# Side-chain swaps in an antibody against a stress-response A/B barrel protein

The target was a stress-response A/B barrel domain-containing protein from Pezizomycotina.

Target sequence: MSKIYRVTLFKLPKEEDINGVLPKYAALKDEAKKDGKPYILSASASRIHQDPRNQGFTVCATTSFASLDDMRYYDNEDEAHGAIKTYLKQRVEGPPLMVYMDKE

Starting antibody Fv, numbered sequentially along each chain: VH: QLQLQESGPGLVKPSETLTLTCTVSGGKISLDIYYWVWIRQPPGKGLEWIGHIGELGFTTYNPSLKSRVTVSVDTSKNQFSLKLNSVAATDTALYYCARSDLLDHLGALDIWGQGTLVTVSS VL: QSALTQPASVSGSPGQSITISCTGTSSDVGNLNFVSWYQQHPGKAPELMIYKVSERPSGVSDRFSGSKSGNTASLTISGLQAEDEADYYCSSYTSDRRYVFGGGTKLTVL

Co-folded model of the target and the binder:
Amino acid sequence: MSKIYRVTLFKLPKEEDINGVLPKYAALKDEAKKDGKPYILSASASRIHQDPRNQGFTVCATTSFASLDDMRYYDNEDEAHGAIKTYLKQRVEGPPLMVYMDKE
Amino acid sequence: QLQLQESGPGLVKPSETLTLTCTVSGGKISLDIYYWVWIRQPPGKGLEWIGHIGELGFTTYNPSLKSRVTVSVDTSKNQFSLKLNSVAATDTALYYCARSDLLDHLGALDIWGQGTLVTVSS
Amino acid sequence: QSALTQPASVSGSPGQSITISCTGTSSDVGNLNFVSWYQQHPGKAPELMIYKVSERPSGVSDRFSGSKSGNTASLTISGLQAEDEADYYCSSYTSDRRYVFGGGTKLTVL
Repeated sequence: MSKIYRVTLFKLPKEEDINGVLPKYAALKDEAKKDGKPYILSASASRIHQDPRNQGFTVCATTSFASLDDMRYYDNEDEAHGAIKTYLKQRVEGPPLMVYMDKE
Repeated sequence: QLQLQESGPGLVKPSETLTLTCTVSGGKISLDIYYWVWIRQPPGKGLEWIGHIGELGFTTYNPSLKSRVTVSVDTSKNQFSLKLNSVAATDTALYYCARSDLLDHLGALDIWGQGTLVTVSS
Repeated sequence: QSALTQPASVSGSPGQSITISCTGTSSDVGNLNFVSWYQQHPGKAPELMIYKVSERPSGVSDRFSGSKSGNTASLTISGLQAEDEADYYCSSYTSDRRYVFGGGTKLTVL
């Protein structure tokens, strides 16, 4: 019953790599399929404003799902998300920070 | 049912590089909610975490081994591997590969291979 | 690199309960760390018995239970059986994404 909200922060130091990932997240809701149907409730990514407290994070991706099972599919099976992960590999400067939570 | 199987040489000479491969069957390697882990157990001694590979291919290593160890993944072969450089007799151990399940088991090692003995000897 | 502290051995008679301790620091067993327990029979790979301090995976007997107080986790085995004779390891997944194991405890069922 509870929706899952997910925030993922990336360290992309190069401006061109930031510019490349934002449209991939913008397309994600329409491109990602589970059993041939859209299942992601929302997806977007934004550039993080410069601030000394940012700890090197430059992109914030937000996604939401109807269940943990949909989030598990997103991580394990989804080809559109897989393409984003392939793009990010070797472009990010360290592990992402990922958190997920119930909608209150 | 997902299964893990270690493979590699049983005997390695001192100062050479040990390379082991873990083949995953019954499922695919996913790097987001799972870590893929190497652990060893010297004869008659306890378990020692070596390192793992996870999200976006990032690795974390035991600081005592970090200068000599590399863990990698080949998703096309559904395998992950361990390289340990400059081996010595103290590297003689049973080597296990394992899966850490971050989502459902909160980082516990829920699936283990059977282990492979590596002896470092002249 | 610190290992978690376990007694080298414990023993008990069939039908009794025993407890194995696992002591670390606030950075490896403290409130923010997840502790798991593994059973290893001779010649076999370890098997997960307890995760998240006190949770049992599917298929693990409810005779196995876990707890934590301060920097010490405990594994309790009730109704001891001969097949429980094995080595037991605790492990922590620390806040810096590392694993540390205890030194292991040999359980003998007398």

All structures, and all verdicts on whether binding rose, fell or held, were computed rather than measured.

## Step 1: Heavy-chain L56W and D104T

Heavy-chain Leu56 rested against target Lys85, Leu88, Val92 and Pro96, while heavy-chain Asp104 formed a salt bridge with target Arg72. With both swapped, the modelled interaction got weaker.

The tryptophan kept leucine's partners and also reached target Phe10 and Lys89, but the threonine only grazed Arg72. Losing the salt bridge may have outweighed the extra packing.

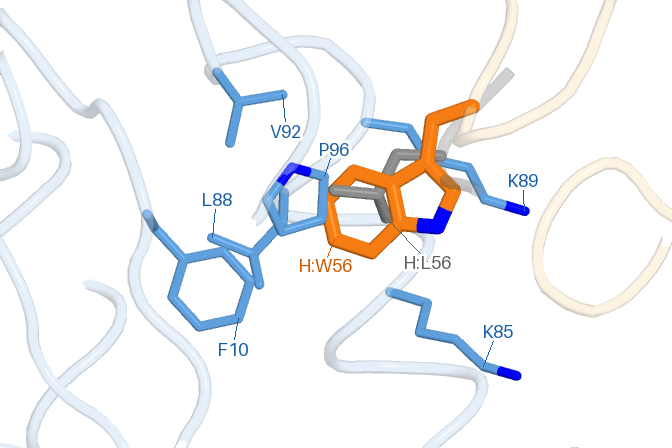
Heavy-chain L56W, with the old side chain gray, the new one orange, and target residues including Phe10, Leu88 and Lys89 blue. Here and below, any dashes link polar atoms that lie close in one sampled model; the text counts only contacts that most of the models share.

## Step 2: Heavy-chain I33Y and D104G

Heavy-chain Ile33, lying against target Asp75 and Asn76, was replaced along with heavy-chain Asp104, the partner of target Arg72. Predicted affinity was lower.

The tyrosine met target Met71, Arg72 and Asp75, and the glycine made no lasting contact. Two setbacks without Asp104 suggested that its charge was useful, though neither isolated it.

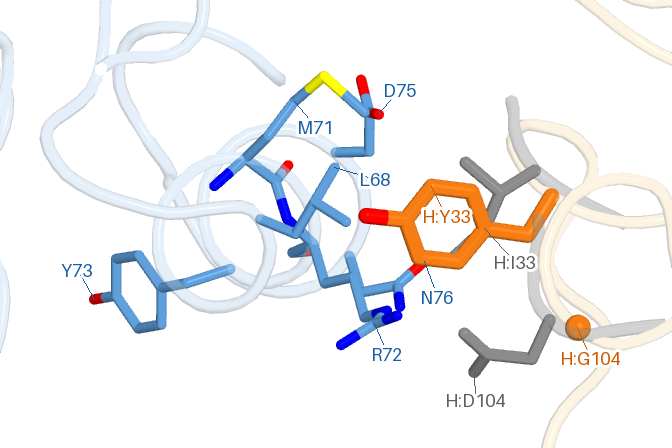
Heavy-chain I33Y and D104G with target Met71, Arg72, Asp75 and Asn76.

## Step 3: Heavy-chain F58I and light-chain R97H

Heavy-chain Phe58 covered the target loop from Val92 to Pro95, and light-chain Arg97 just brushed target Pro96. These swaps were expected to hurt badly.

The antibody could no longer be placed reliably on the target. A flat ring plausibly suited this glycine- and proline-containing loop better than a branched side chain, but the light-chain swap could also have mattered.

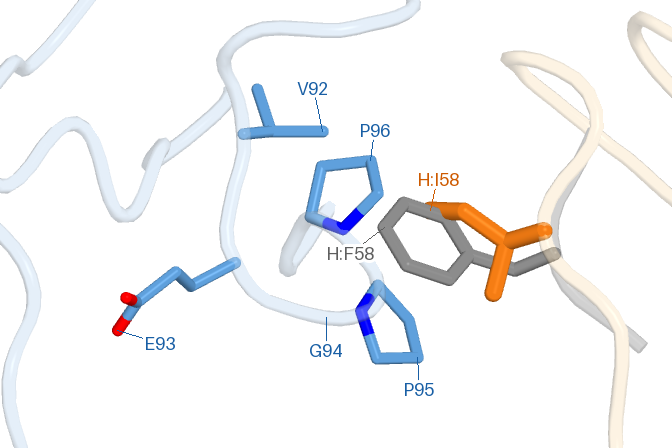
Heavy-chain F58I beside the target loop from Val92 to Pro96.

## Step 4: Heavy-chain D32S, I33N and L103Q

Heavy-chain Asp32 formed a salt bridge with target Lys85 but sat close to the target's negatively charged Asp75. Heavy-chain Ile33 touched target Asp75 and Asn76, and heavy-chain Leu103 leaned on target Arg72 and Tyr100. The modelled interaction got stronger, making this the best design so far.

The serine stayed against Asp75 and hydrogen-bonded to Lys85, the asparagine made only glancing contacts, and the glutamine hydrogen-bonded to the backbone of target Leu68. Relief of charge repulsion and the new backbone bond were both plausible contributors.

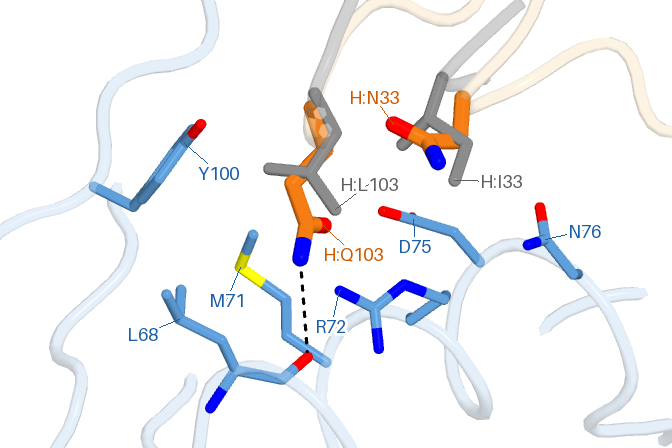
Heavy-chain L103Q and I33N with target Leu68, Arg72, Asp75, Asn76 and Tyr100.

## Step 5: Heavy-chain S32H and F58T

The new heavy-chain Ser32 touched target Asp75 and Lys85, while heavy-chain Phe58 lay over target Val92, Gly94 and Pro95. Replacing them left predicted affinity far below that of the best design so far.

No dependable binding geometry emerged. Loss of the phenyl ring was again a suspect, as was crowding by the histidine.

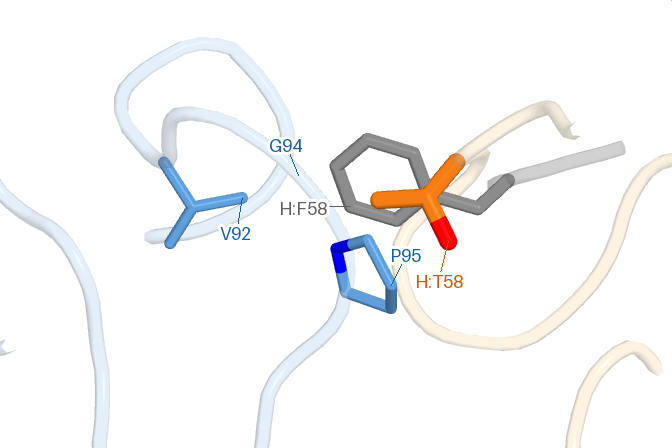
Heavy-chain F58T with target Val92, Gly94 and Pro95.

## Step 6: Heavy-chain L56V and F58N

Together, heavy-chain Leu56 and Phe58 covered a target patch that included Leu88, Val92, Pro95 and Pro96. The modelled interaction became much weaker.

The complex was too uncertain for its contacts to be read. Shortening one side chain and making the other polar probably removed much of the cover on this nonpolar surface.

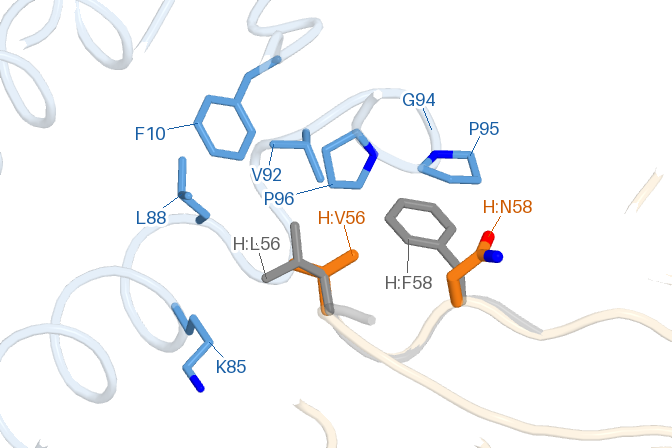
Heavy-chain L56V and F58N, laid onto the earlier design's pose, with target Leu88, Val92, Pro95 and Pro96.

## Step 7: Heavy-chain S30H and S32N

Heavy-chain Ser30 hydrogen-bonded to target Asn76, and heavy-chain Ser32 to target Lys85. Predicted affinity was essentially unchanged, so the step 4 design was kept.

The histidine bonded to the backbone of Asn76, and the asparagine to target Asp75 and Lys85. The replacements apparently did much the same polar job as the serines.

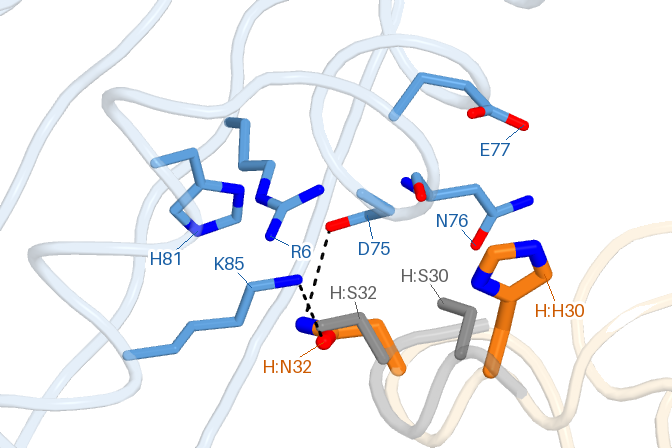
Heavy-chain S32N and S30H with target Asp75, Asn76 and Lys85.

## Step 8: Heavy-chain L31P, N33I and Q103L

In the heavy chain, Leu31 had no consistent target contact, Asn33 skimmed target Arg72, Asp75 and Asn76, and Gln103 bonded to the backbone of target Leu68. The combination was expected to hurt considerably.

The restored isoleucine and leucine regained their original contacts, but the Leu68 bond vanished. The proline touched Asn76, while heavy-chain Ser30 lost its hold there. Proline may have distorted the loop, adding to the cost of undoing part of step 4.

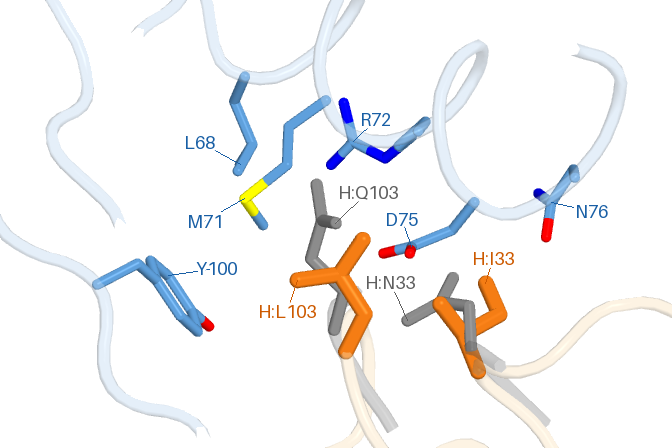
Heavy-chain Q103L and N33I with target Leu68, Arg72, Asp75 and Asn76.

## Step 9: Heavy-chain Y34I and E55R

Heavy-chain Tyr34 made only faint contact with target Asn76, and heavy-chain Glu55 sat against target Pro96. Predicted affinity came out far lower.

No trustworthy arrangement of the complex was found, and the modest original contacts did not explain so large a loss.

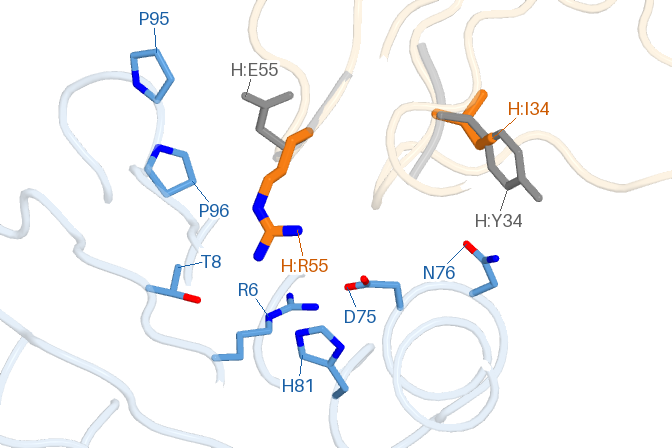
Heavy-chain E55R and Y34I with target Arg6, Asn76, Pro95 and Pro96.

## Step 10: Heavy-chain N33F and Q103L

This step changed heavy-chain Asn33, loosely touching target Arg72, Asp75 and Asn76, and heavy-chain Gln103, bonded to target Leu68. The result was a much weaker modelled interaction.

The phenylalanine reached target Met71, Asp75 and Met98, and the leucine met target Leu68, Arg72 and Tyr100 without a hydrogen bond. With no proline involved this time, the loss suggested that at least one of these two positions preferred its polar amide.

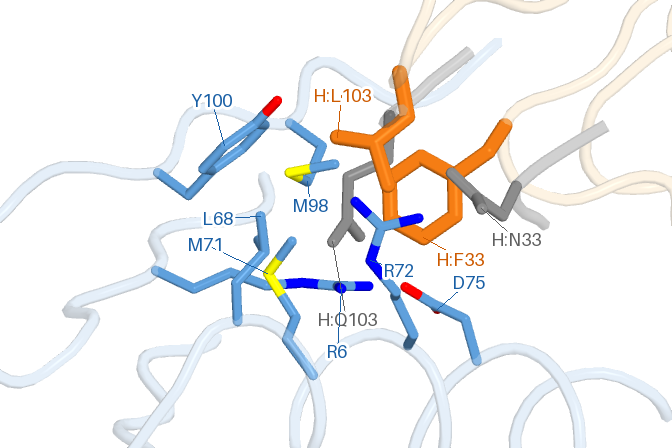
Heavy-chain Q103L and N33F with target Leu68, Met71, Met98 and Tyr100.

## Step 11: Heavy-chain S30L and L56E

Heavy-chain Ser30 hydrogen-bonded to target Asn76, and heavy-chain Leu56 nestled among target Lys85, Leu88, Val92 and Pro96. Swapping them was expected to hurt.

The new leucine touched Asn76 but lost the bond. The glutamate formed a salt bridge with Lys85 and gave up the nonpolar contacts, probably a poor trade because charged groups are costly to pull out of water.

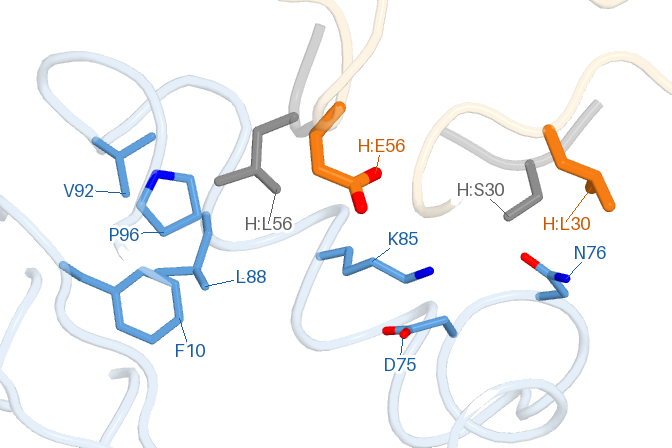
Heavy-chain L56E and S30L with target Asn76, Lys85, Leu88 and Val92.

## Step 12: Heavy-chain S32R and F58H

Heavy-chain Ser32 sat by target Asp75 and Lys85, and heavy-chain Phe58 by target Val92, Gly94 and Pro95. The modelled interaction weakened sharply.

The antibody's placement became unreliable. Arginine may have been too large or too close to the positive Lys85, and histidine's smaller, more polar ring may have been a poor substitute for phenylalanine.

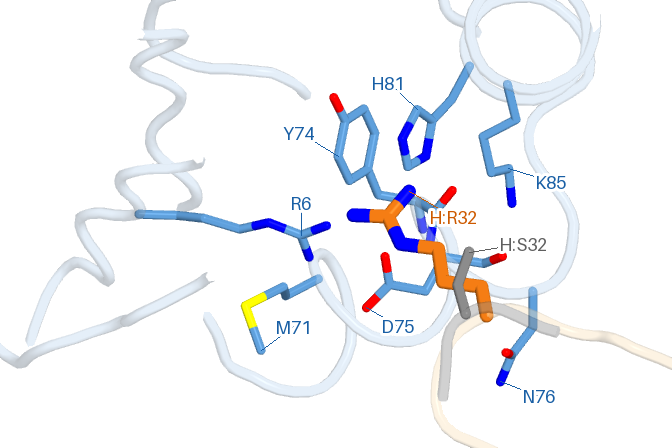
Heavy-chain S32R, laid onto the earlier design's pose, with target Asp75, His81 and Lys85.

## Step 13: Heavy-chain L56Q and Q103M

Heavy-chain Leu56 occupied the patch around target Leu88 and Val92, while heavy-chain Gln103 held the backbone of target Leu68. After these swaps, predicted affinity was much lower.

The new glutamine only skimmed the patch, and the methionine lay against target Leu68, Met71 and Arg72 without the hydrogen bond. Each site seemed to have lost the chemistry it preferred, nonpolar at the first and polar at the second.

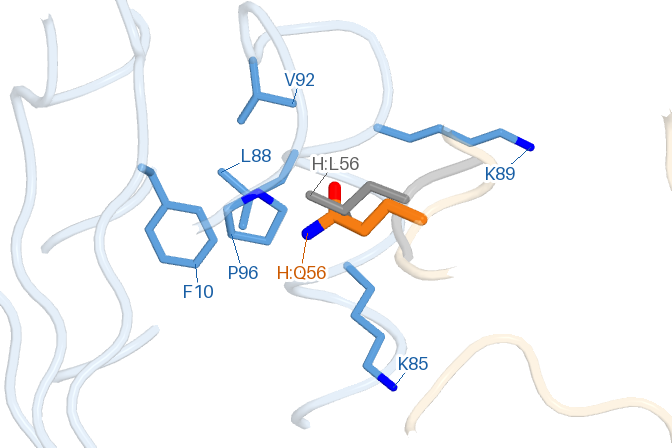
Heavy-chain L56Q with target Lys85, Leu88, Val92 and Pro96.

## Step 14: Heavy-chain S30W and G57D

Heavy-chain Ser30 bonded to target Asn76, whereas heavy-chain Gly57 had no regular partner. Predicted affinity was higher, and both swaps joined the best design so far.

The tryptophan spread across target Asn76 and Glu77, and the aspartate formed a salt bridge with target Lys89. Either gain could have offset the lost serine bond and the closer approach of heavy-chain Glu55 to the like-charged target Asp75.

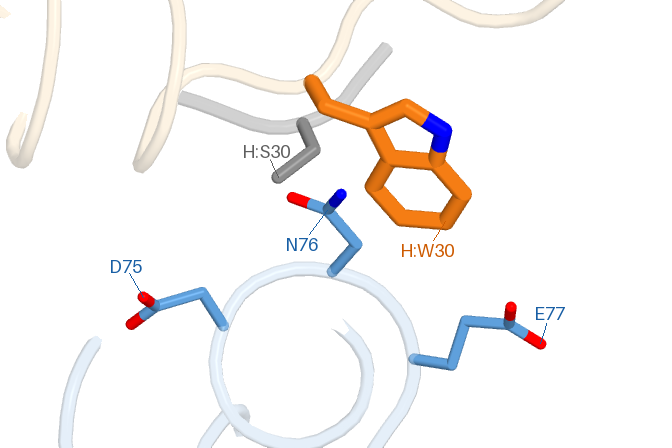
Heavy-chain S30W with target Asp75, Asn76 and Glu77.

## Step 15: Heavy-chain L31G and light-chain V35L

Neither heavy-chain Leu31 nor light-chain Val35 touched the target consistently. The pair of swaps was expected to help and was carried forward.

The glycine only brushed target Asp75 and Asn76, and the light-chain leucine stayed out of contact. However, heavy-chain Ser32 gained hydrogen bonds to Asp75, including a backbone-to-backbone one, and the backbone of heavy-chain Asn33 bonded to Asn76. Heavy-chain Glu55 also no longer sat close to Asp75. Glycine's flexibility may have let the loop settle, though a light-chain contribution could not be excluded.

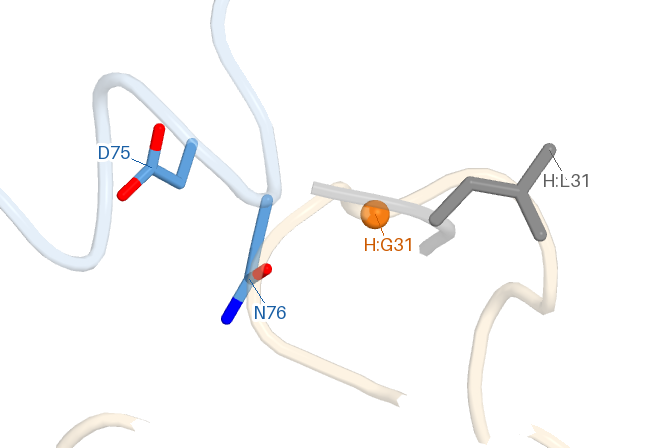
Heavy-chain L31G, with the old binder laid onto the new pose, beside target Asp75 and Asn76.

## Step 16: Heavy-chain W30L, L56E and D104W

In the heavy chain, Trp30 covered target Asn76 and Glu77, Leu56 filled the patch around target Leu88, and Asp104 paired with target Arg72. The modelled interaction got far weaker.

The new leucine lost touch with the target, the glutamate met target Leu88 and Lys89 without a salt bridge, and the new tryptophan rested on Arg72. Heavy-chain Tyr34 and Asp101 picked up polar contacts with Arg72, apparently too little to repay the combined losses.

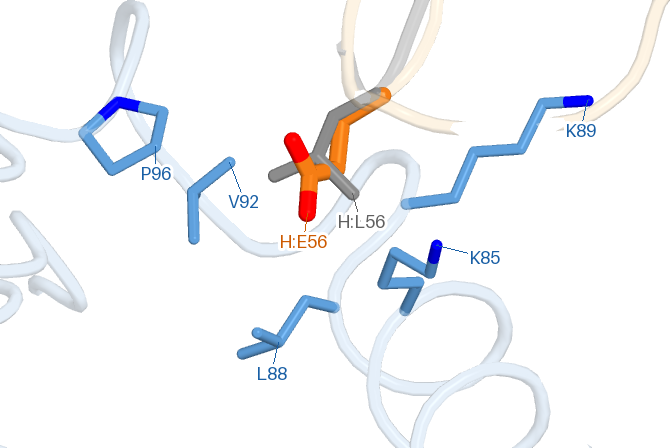
Heavy-chain L56E with target Lys85, Leu88, Lys89, Val92 and Pro96.

## What the predictions favored

The best design overall came from step 15, with far higher predicted affinity than the start and a confidently modelled interface. It carried heavy-chain S30W, L31G, D32S, I33N, G57D and L103Q, plus light-chain V35L.

Final sequence: VH: QLQLQESGPGLVKPSETLTLTCTVSGGKIWGSNYYWVWIRQPPGKGLEWIGHIGELDFTTYNPSLKSRVTVSVDTSKNQFSLKLNSVAATDTALYYCARSDLQDHLGALDIWGQGTLVTVSS VL: QSALTQPASVSGSPGQSITISCTGTSSDVGNLNFLSWYQQHPGKAPELMIYKVSERPSGVSDRFSGSKSGNTASLTISGLQAEDEADYYCSSYTSDRRYVFGGGTKLTVL

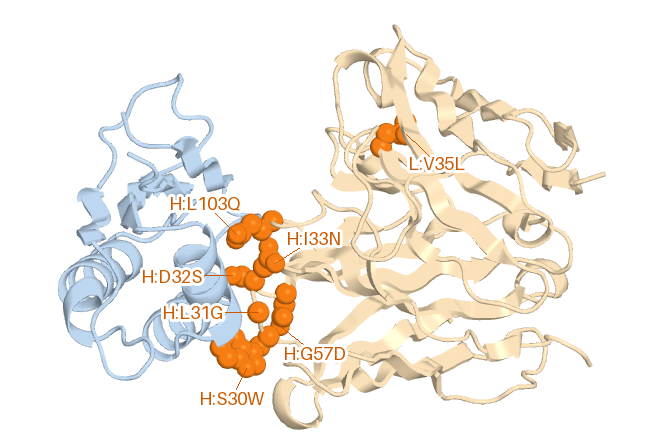
The final complex, with the target pale blue, the binder pale orange, and side chains that differ from the start as orange spheres.

The heavy chain carried nearly all of the interface, though its preferences at single positions were inferred from grouped swaps. Over the target surface from Leu88 to Pro96, the predictions favored hydrophobic heavy-chain Leu56 and Phe58. They also favored acids facing the target's positive charges, with heavy-chain Asp57 at Lys89 and heavy-chain Asp104 at Arg72, and a hydrogen-bonding heavy-chain Gln103 at the backbone of target Leu68.

Around target Asp75 to Glu77, the favored heavy-chain loop had a broad aromatic at 30, glycine at 31, and small, neutral, polar residues at 32 and 33.

Designs fared worse in the predictions when they put an acid at heavy-chain 32, hydrophobic residues at 33 and 103, or polar ones at 56, or when they gave up the acid at 104. Every variant that replaced heavy-chain Phe58, and the one that replaced heavy-chain Tyr34 and Glu55 together, lost a reliable binding geometry, so those residues looked safest left alone.